# Editing a nanobody against a Trichocoleus DUF3471 protein

The target is a DUF3471 domain-containing protein from Trichocoleus, possibly just one domain of it, and the binder is a nanobody.

Target sequence: MISNSEHDVNDIGLHLLEPRYLLAKHHPPRQRQAIPVDPNLFDAYVGRYELAPDFILTITKEHDRLYAQATGQSQVELFAETETQFFITEVDVQITFVRDPQGHVKHLILHQAGQDLTAPKLNQDTEL

Starting design: EVQLVESGGGLVQAGGSLRLSCVASGIIIENHVMAWYRQPPGNERDWVATIYGVIAGYADSVKGRFTVSRDNAKNTLYLQMNSLEPEDTATYYCWDNENQIWGQGTLVTVSS

The two are predicted to dock like this:
């Protein structure tokens, strides 16, 4: 079950505790392409988002790059497709940050396998 | 009609492994957020792990030792528990977030 056969680590929801690139640098048939986006937009996206009770996706910004981390997992980088839509290269998952007219984000939508999961942003003054 | 049924619990020595199963009937769990919780004797029910598609999350106390997975052809959720410790002793419950239902639980006892 937890085999060293390569395929992907999706069973760990992640990696084997190390940066298993898994050769995902090269395209699967649904290759997405990153675009440059003004990193100042990322400040609105930072925060904790509730995927489900106790299952939190934490979004952070470091040095003009945006990262996601599910509880108990390794951090992964998010790459922009648009100002609000991002993808992960390690697995076929995309995230849309939903901005209101003032540019604030109250939730994100996680996309995978044709399904969407809405995750509300948690109160940002709580310690996480 | 809709049920989650856990199995695979039992007595195991510290350092050992167990795999728990949660078979769903009356629903298809493939695209659901599914989770494992546990209730140690005399304590509250604690979150263990959650899976949604290819994304999983774990409580700090179990990460690196436990792995949640799903077999969609069998409509079954699994929890592989390795390097078990006495503190892992609990009744383990399966949870379907979409239907808000629990299984009946399966007892895991880890002895020294």

All structures and outcomes here come from computational prediction, and none is measured. Residues are numbered sequentially along each chain, without an antibody numbering scheme.

The starting design binds mainly through CDR2 in the model. Its Thr50, Tyr52, Val54 and Ile55 cover a largely hydrophobic target patch formed by Phe55, Val91, Val93, Leu110 and Leu117, while its backbone hydrogen-bonds to target Thr71, Gln73 and Gln112. CDR1 reaches target Gln115 and Leu117, and the framework's Tyr37 and Trp47 meet target Asp54.

Each step edits the incumbent, the best design so far. Edited residues always belong to the binder.

## 1. Asn31→Arg

Asn31→Arg is predicted to retain the starting affinity. The pose shifts, but the longer CDR1 side chain rests against target Gln115 just as asparagine does, finding no new partner. The starting design remains the incumbent.

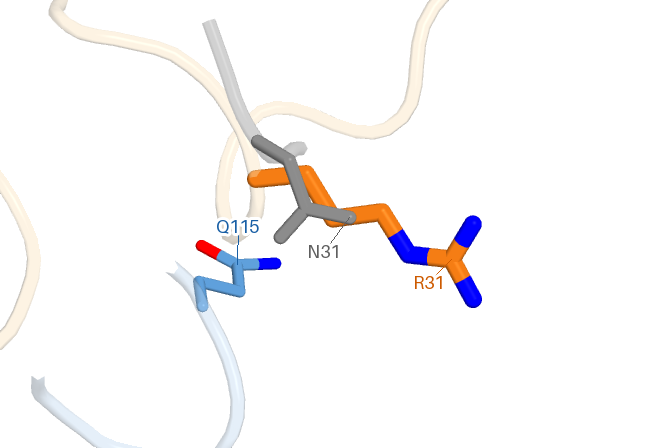
Asn31→Arg beside target Gln115, with the old side chain gray, the new one orange and target residues blue. The close-ups each come from a single predicted structure, whose polar contacts are dashed; some don't hold up in repeat predictions, and the text doesn't count them.

## 2. Thr50→Ile

Thr50→Ile is computed to destabilize the complex severely, and is dropped. Threonine sits against target Phe55, whereas the variant has no reliable placement. A hydrophobic residue might seem natural beside an aromatic ring, but this spot probably lacks room or favors a hydroxyl.

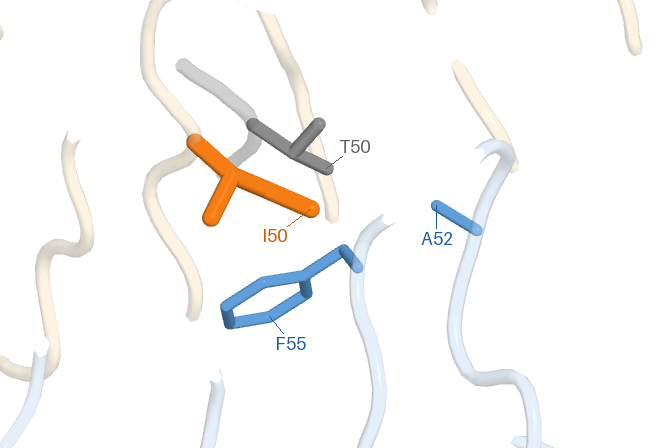
Thr50→Ile with target Ala52 and Phe55.

## 3. Thr50→Tyr/Ile55→Phe

Were the binder to take on Thr50→Tyr/Ile55→Phe, the expected result would be a large loss of binding. Both original residues touch target Phe55, and Ile55 also reaches target Val93 and Leu110. Two added rings may overfill this space, and no convincing complex forms. Neither is kept.

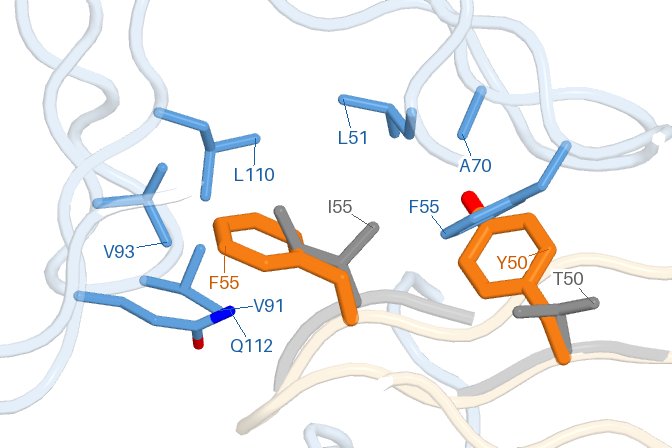
Thr50→Tyr/Ile55→Phe laid onto the earlier pose, with target Phe55, Val93 and Leu110.

## 4. Gly53→Arg/Val54→Thr

The Gly53→Arg/Val54→Thr variant is predicted to bind far less tightly than the incumbent, which stays. Gly53 grazes target Gln112, while Val54 lies on target Val91 and makes a backbone hydrogen bond to target Gln112. Arginine could strain the loop, or threonine could spoil a nonpolar contact; the uncertain pose cannot separate these explanations.

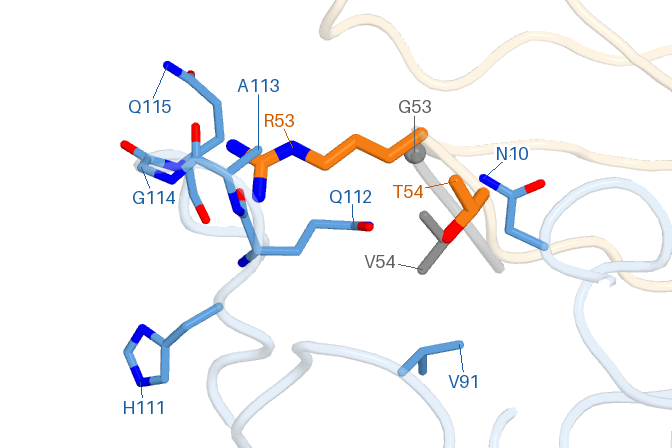
Gly53→Arg/Val54→Thr overlaid on the earlier pose, near target Val91 and Gln112.

## 5. Tyr52→Leu/Gly53→Arg/Tyr58→Leu

The predicted effect of Tyr52→Leu/Gly53→Arg/Tyr58→Leu is much weaker binding, so the set is discarded. Tyr52 spans target Leu110, Gln112 and Leu117, and Tyr58 pairs with the backbone of target Thr71. The variant docks unreliably. Losing the broad ring at 52 is one possible cause, as is again replacing Gly53.

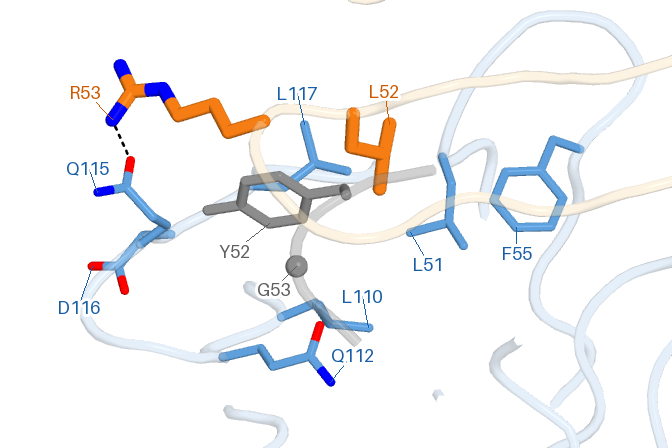
Tyr52→Leu and Gly53→Arg with target Leu110, Gln112 and Leu117.

## 6. Ala56→Phe

Ala56→Phe, compared with the incumbent, is predicted to enhance affinity. This CDR2 position keeps its backbone hydrogen bond to target Gln73 and now also lays a ring against that residue, plausibly burying more surface. The binder's Tyr37 gains a hydrogen bond to the backbone of target Pro53 and packing against target Asp54. This becomes the incumbent.

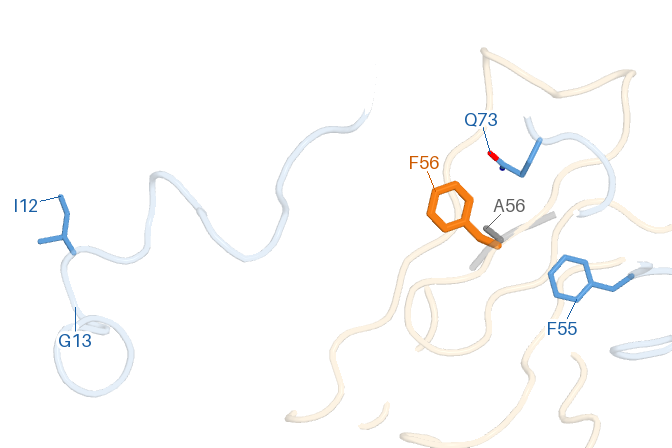
Ala56→Phe with target Phe55 and Gln73.

## 7. Ile28→Ala

With Ile28→Ala, modelled affinity stays about level. Neither side chain at this CDR1 position makes lasting contact with the target, so trimming it presumably costs the interface little. The incumbent keeps Ile28.

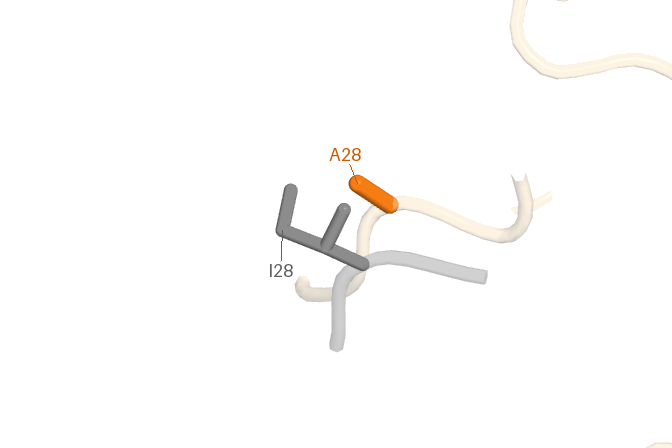
Ile28→Ala, with no target residue near enough to draw.

## 8. Asn97→Arg

Asn97→Arg destabilizes the predicted complex and is left behind. In CDR3, asparagine only brushes target Ala52 and Pro53. Arginine presses on that alanine and hydrogen-bonds to the backbone of target Leu51, but the binder's Tyr37 stops packing against target Asp54. A new bond may not repay a disturbance elsewhere.

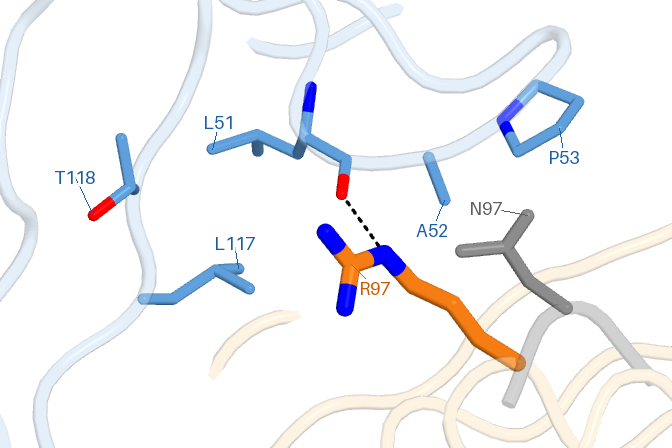
Asn97→Arg with target Leu51, Ala52 and Pro53.

## 9. Gly57→Phe/Tyr58→Phe

Adopting Gly57→Phe/Tyr58→Phe would bring a steep predicted loss of binding, and the incumbent stands. No dependable pose emerges. Position 58 bonds to target Thr71 through its backbone, which phenylalanine could also do. Suspicion therefore leans toward replacing Gly57, which lies close to target Phe55, Thr71 and Gln73.

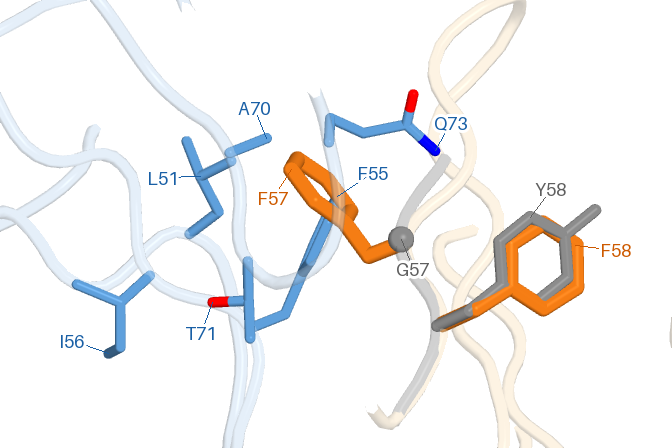
Gly57→Phe/Tyr58→Phe laid onto the earlier pose, with target Phe55, Thr71 and Gln73.

## 10. Tyr58→Leu

Taken alone, Tyr58→Leu is expected to bind about as tightly as the incumbent. The backbone pairing with target Thr71 survives, suggesting that the ring is dispensable and that step 5 suffered from its other edits. Tyr58 stays.

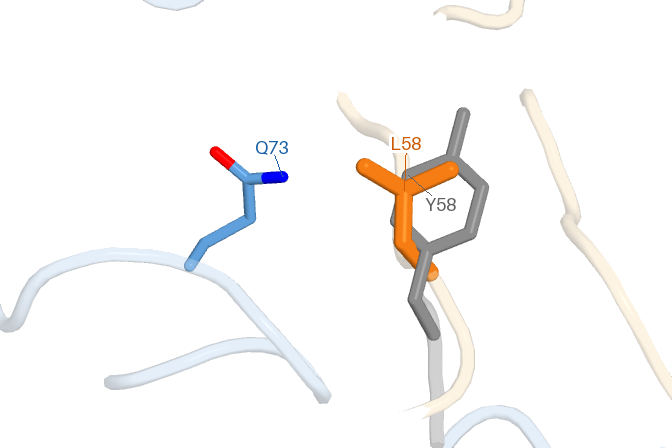
Tyr58→Leu beside target Gln73.

## 11. Tyr52→Asp/Ile55→Val

The computed effect of Tyr52→Asp/Ile55→Val is far weaker binding, with no trustworthy pose. Aspartate would put a charge where a ring covers target Leu110 and Leu117, and valine would reach less far toward target Phe55 and Val93. Either could undermine the hydrophobic center, and both are dropped.

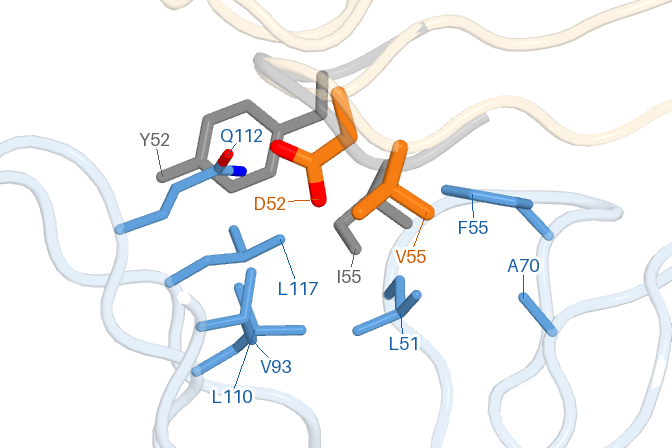
Tyr52→Asp/Ile55→Val overlaid on the earlier pose, with target Phe55, Val93, Leu110 and Leu117.

## 12. Thr50→Val/Ile55→Thr

Thr50→Val/Ile55→Thr is predicted to reduce affinity sharply and is not kept. Around target Phe55, the pair removes a hydroxyl at 50 and introduces one at the nonpolar position 55. The binder no longer settles into a clear pose, perhaps because the location of polarity matters as well as size.

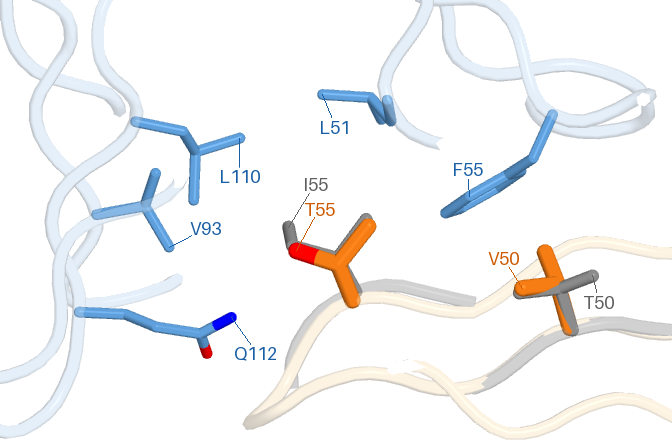
Thr50→Val/Ile55→Thr laid onto the earlier pose, with target Phe55, Val93 and Leu110.

## 13. Tyr52→Thr

Under Tyr52→Thr, computed affinity falls far below the incumbent's. This single edit is enough to leave the docking uncertain. Threonine probably cannot span target Leu110, Gln112 and Leu117 as the ring does, which also fits the leucine and aspartate variants. Tyr52 stays.

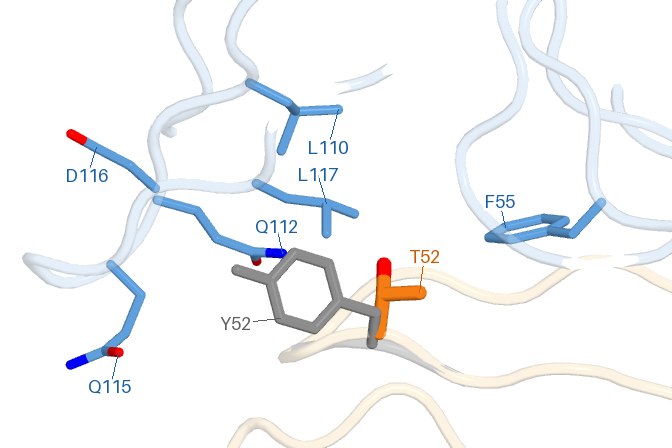
Tyr52→Thr overlaid on the earlier pose, with target Leu110, Gln112 and Leu117.

## 14. Asn31→Arg/Tyr58→Gln

Asn31→Arg/Tyr58→Gln stabilizes the modelled complex, and both edits enter the incumbent. Arg31 still rests on target Gln115. Gln58 preserves the pairing with target Thr71 and adds a hydrogen bond to the backbone of target Gly72. Since Arg31 was neutral earlier, glutamine is a plausible source of the gain, though it is never tested alone.

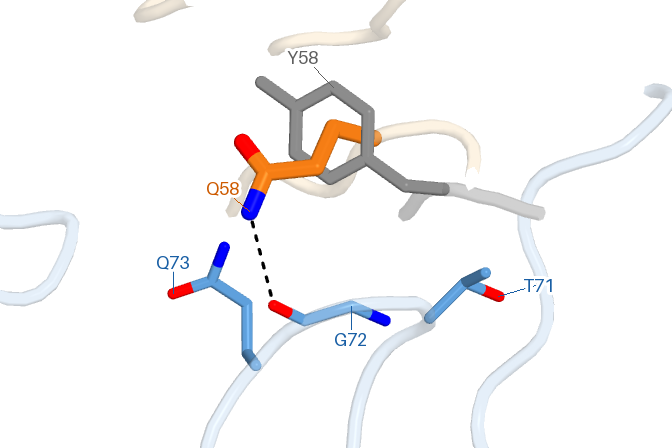
Tyr58→Gln with target Thr71, Gly72 and Gln73.

## 15. Ile55→Leu/Gly57→Pro

Were the binder to take on Ile55→Leu/Gly57→Pro, predicted binding would drop heavily. Leucine changes the branching against target Phe55 and Val93, and proline restricts the backbone beside target Thr71. Either might explain why no credible pose remains. The incumbent is unchanged.

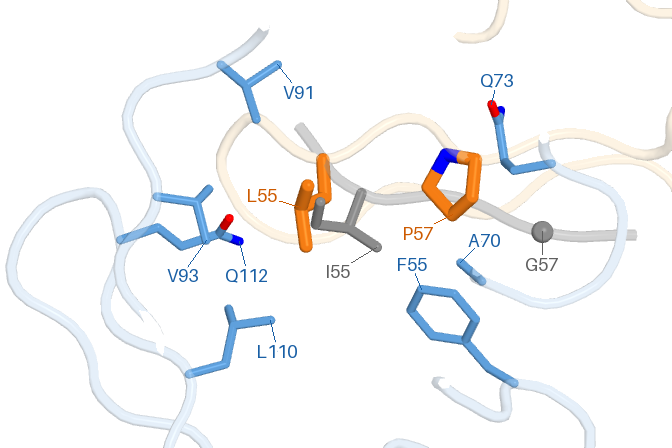
Ile55→Leu/Gly57→Pro with target Phe55, Gln73 and Val93.

## 16. Asn97→Tyr

On its own, Asn97→Tyr is predicted to bind more tightly than the incumbent, and replaces it. Glancing contact with target Ala52 and Pro53 becomes real packing, as might be expected of a flat ring on small nonpolar residues. The binder's Arg31 also gains a backbone hydrogen bond to target Gln115.

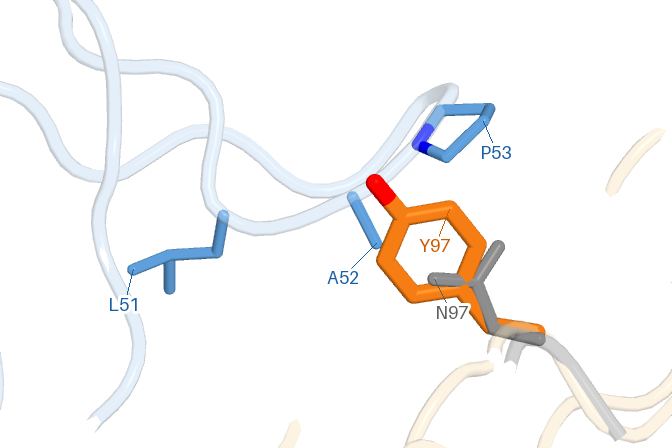
Asn97→Tyr with target Leu51, Ala52 and Pro53.

## 17. Gly53→Ala/Phe56→Pro/Tyr97→Pro

The expected effect of Gly53→Ala/Phe56→Pro/Tyr97→Pro is much weaker binding, and all three are discarded. The prolines remove the rings that meet target Gln73, Ala52 and Pro53, while alanine adds bulk near target Gln112. With the pose unresolved, no one edit can be blamed.

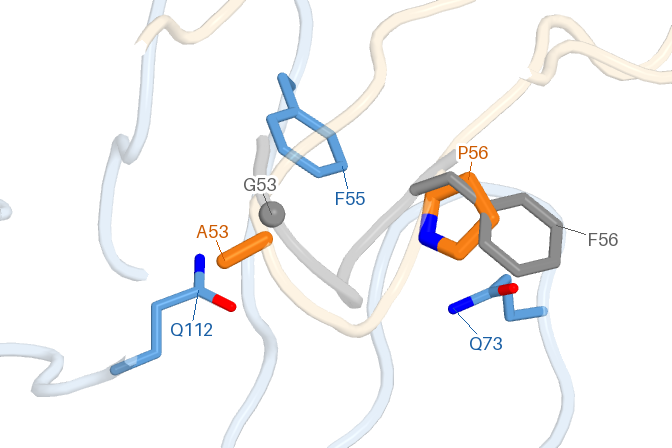
Gly53→Ala and Phe56→Pro laid onto the earlier pose, with target Phe55, Gln73 and Gln112.

## 18. Gly57→Ser

Gly57→Ser is predicted to reduce affinity relative to the incumbent. Yet serine packs against target Phe55 and hydrogen-bonds to the backbone of target Thr71, and the binder's Tyr52 now reaches that phenylalanine too. These contacts do not explain the loss. Glycine may allow a preferred backbone shape, and it stays.

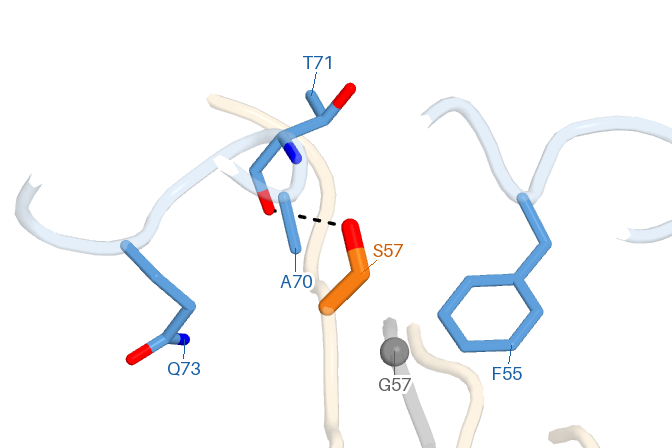
Gly57→Ser with target Phe55, Thr71 and Gln73.

## 19. Thr50→Ser/Val54→Pro/Tyr97→Lys

With Thr50→Ser/Val54→Pro/Tyr97→Lys, predicted affinity improves, and all three are carried forward. Ser50 still touches target Phe55. Pro54 gives up valine's backbone hydrogen bond but extends its packing from target Val91 to Val93 and Gln112. Lys97 holds target Ala52 and lets go of Pro53.

Elsewhere, the binder's Glu30 gains a backbone hydrogen bond to target Gln112, and its Val33 reaches target Phe55. Hydrogen bonds from the binder's Arg31, Tyr37 and Tyr52 disappear. Better nonpolar fit may outweigh those losses, but the credit cannot be divided among the edits.

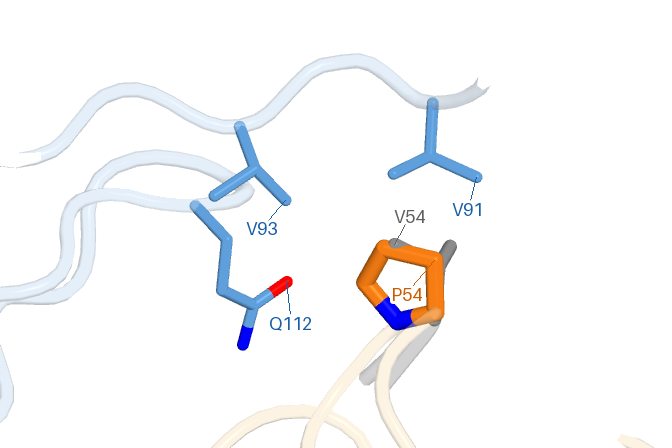
Val54→Pro with target Val91, Val93 and Gln112.

## What this target wants

The best design comes from step 19 and carries Asn31→Arg/Thr50→Ser/Val54→Pro/Ala56→Phe/Tyr58→Gln/Asn97→Lys. It is predicted to bind far better than the start, with a confidently modelled interface.

Final design: EVQLVESGGGLVQAGGSLRLSCVASGIIIERHVMAWYRQPPGNERDWVASIYGPIFGQADSVKGRFTVSRDNAKNTLYLQMNSLEPEDTATYYCWDKENQIWGQGTLVTVSS

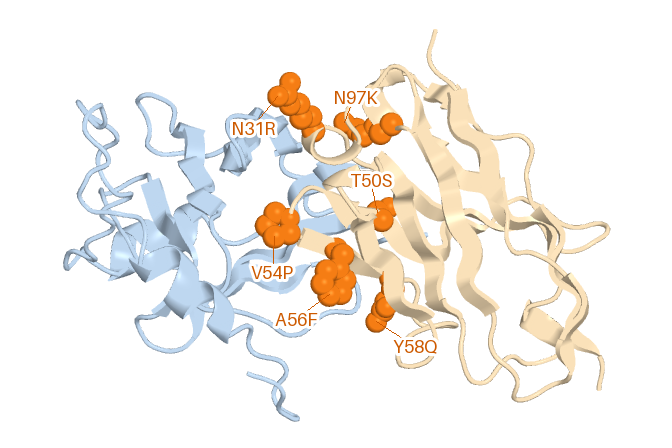
The final complex, with the target pale blue, the binder pale orange and side chains that differ from the start as orange spheres.

The predictions favor a closely fitted CDR2 over the target's hydrophobic patch, supported by the binder's Val33 and Trp47. They favor tyrosine at 52 across target Leu110 and Leu117, a small hydroxyl-bearing residue at 50, and compact, nonpolar proline or valine at 54. Ile55 and Gly53 look worth keeping, although they are only ever replaced alongside other edits.

Around the edge, the predictions favor an aromatic ring at 56 against target Gln73, glycine at 57, and backbone pairing from 58 to target Thr71, where glutamine suits. Position 97 gains from tyrosine against target Ala52, accepts lysine in combination, and does worse with arginine.

They disfavor shrinking Tyr52, enlarging position 50 and adding a side chain at 57. Extra hydrogen bonds alone are a poor guide to predicted affinity on this surface.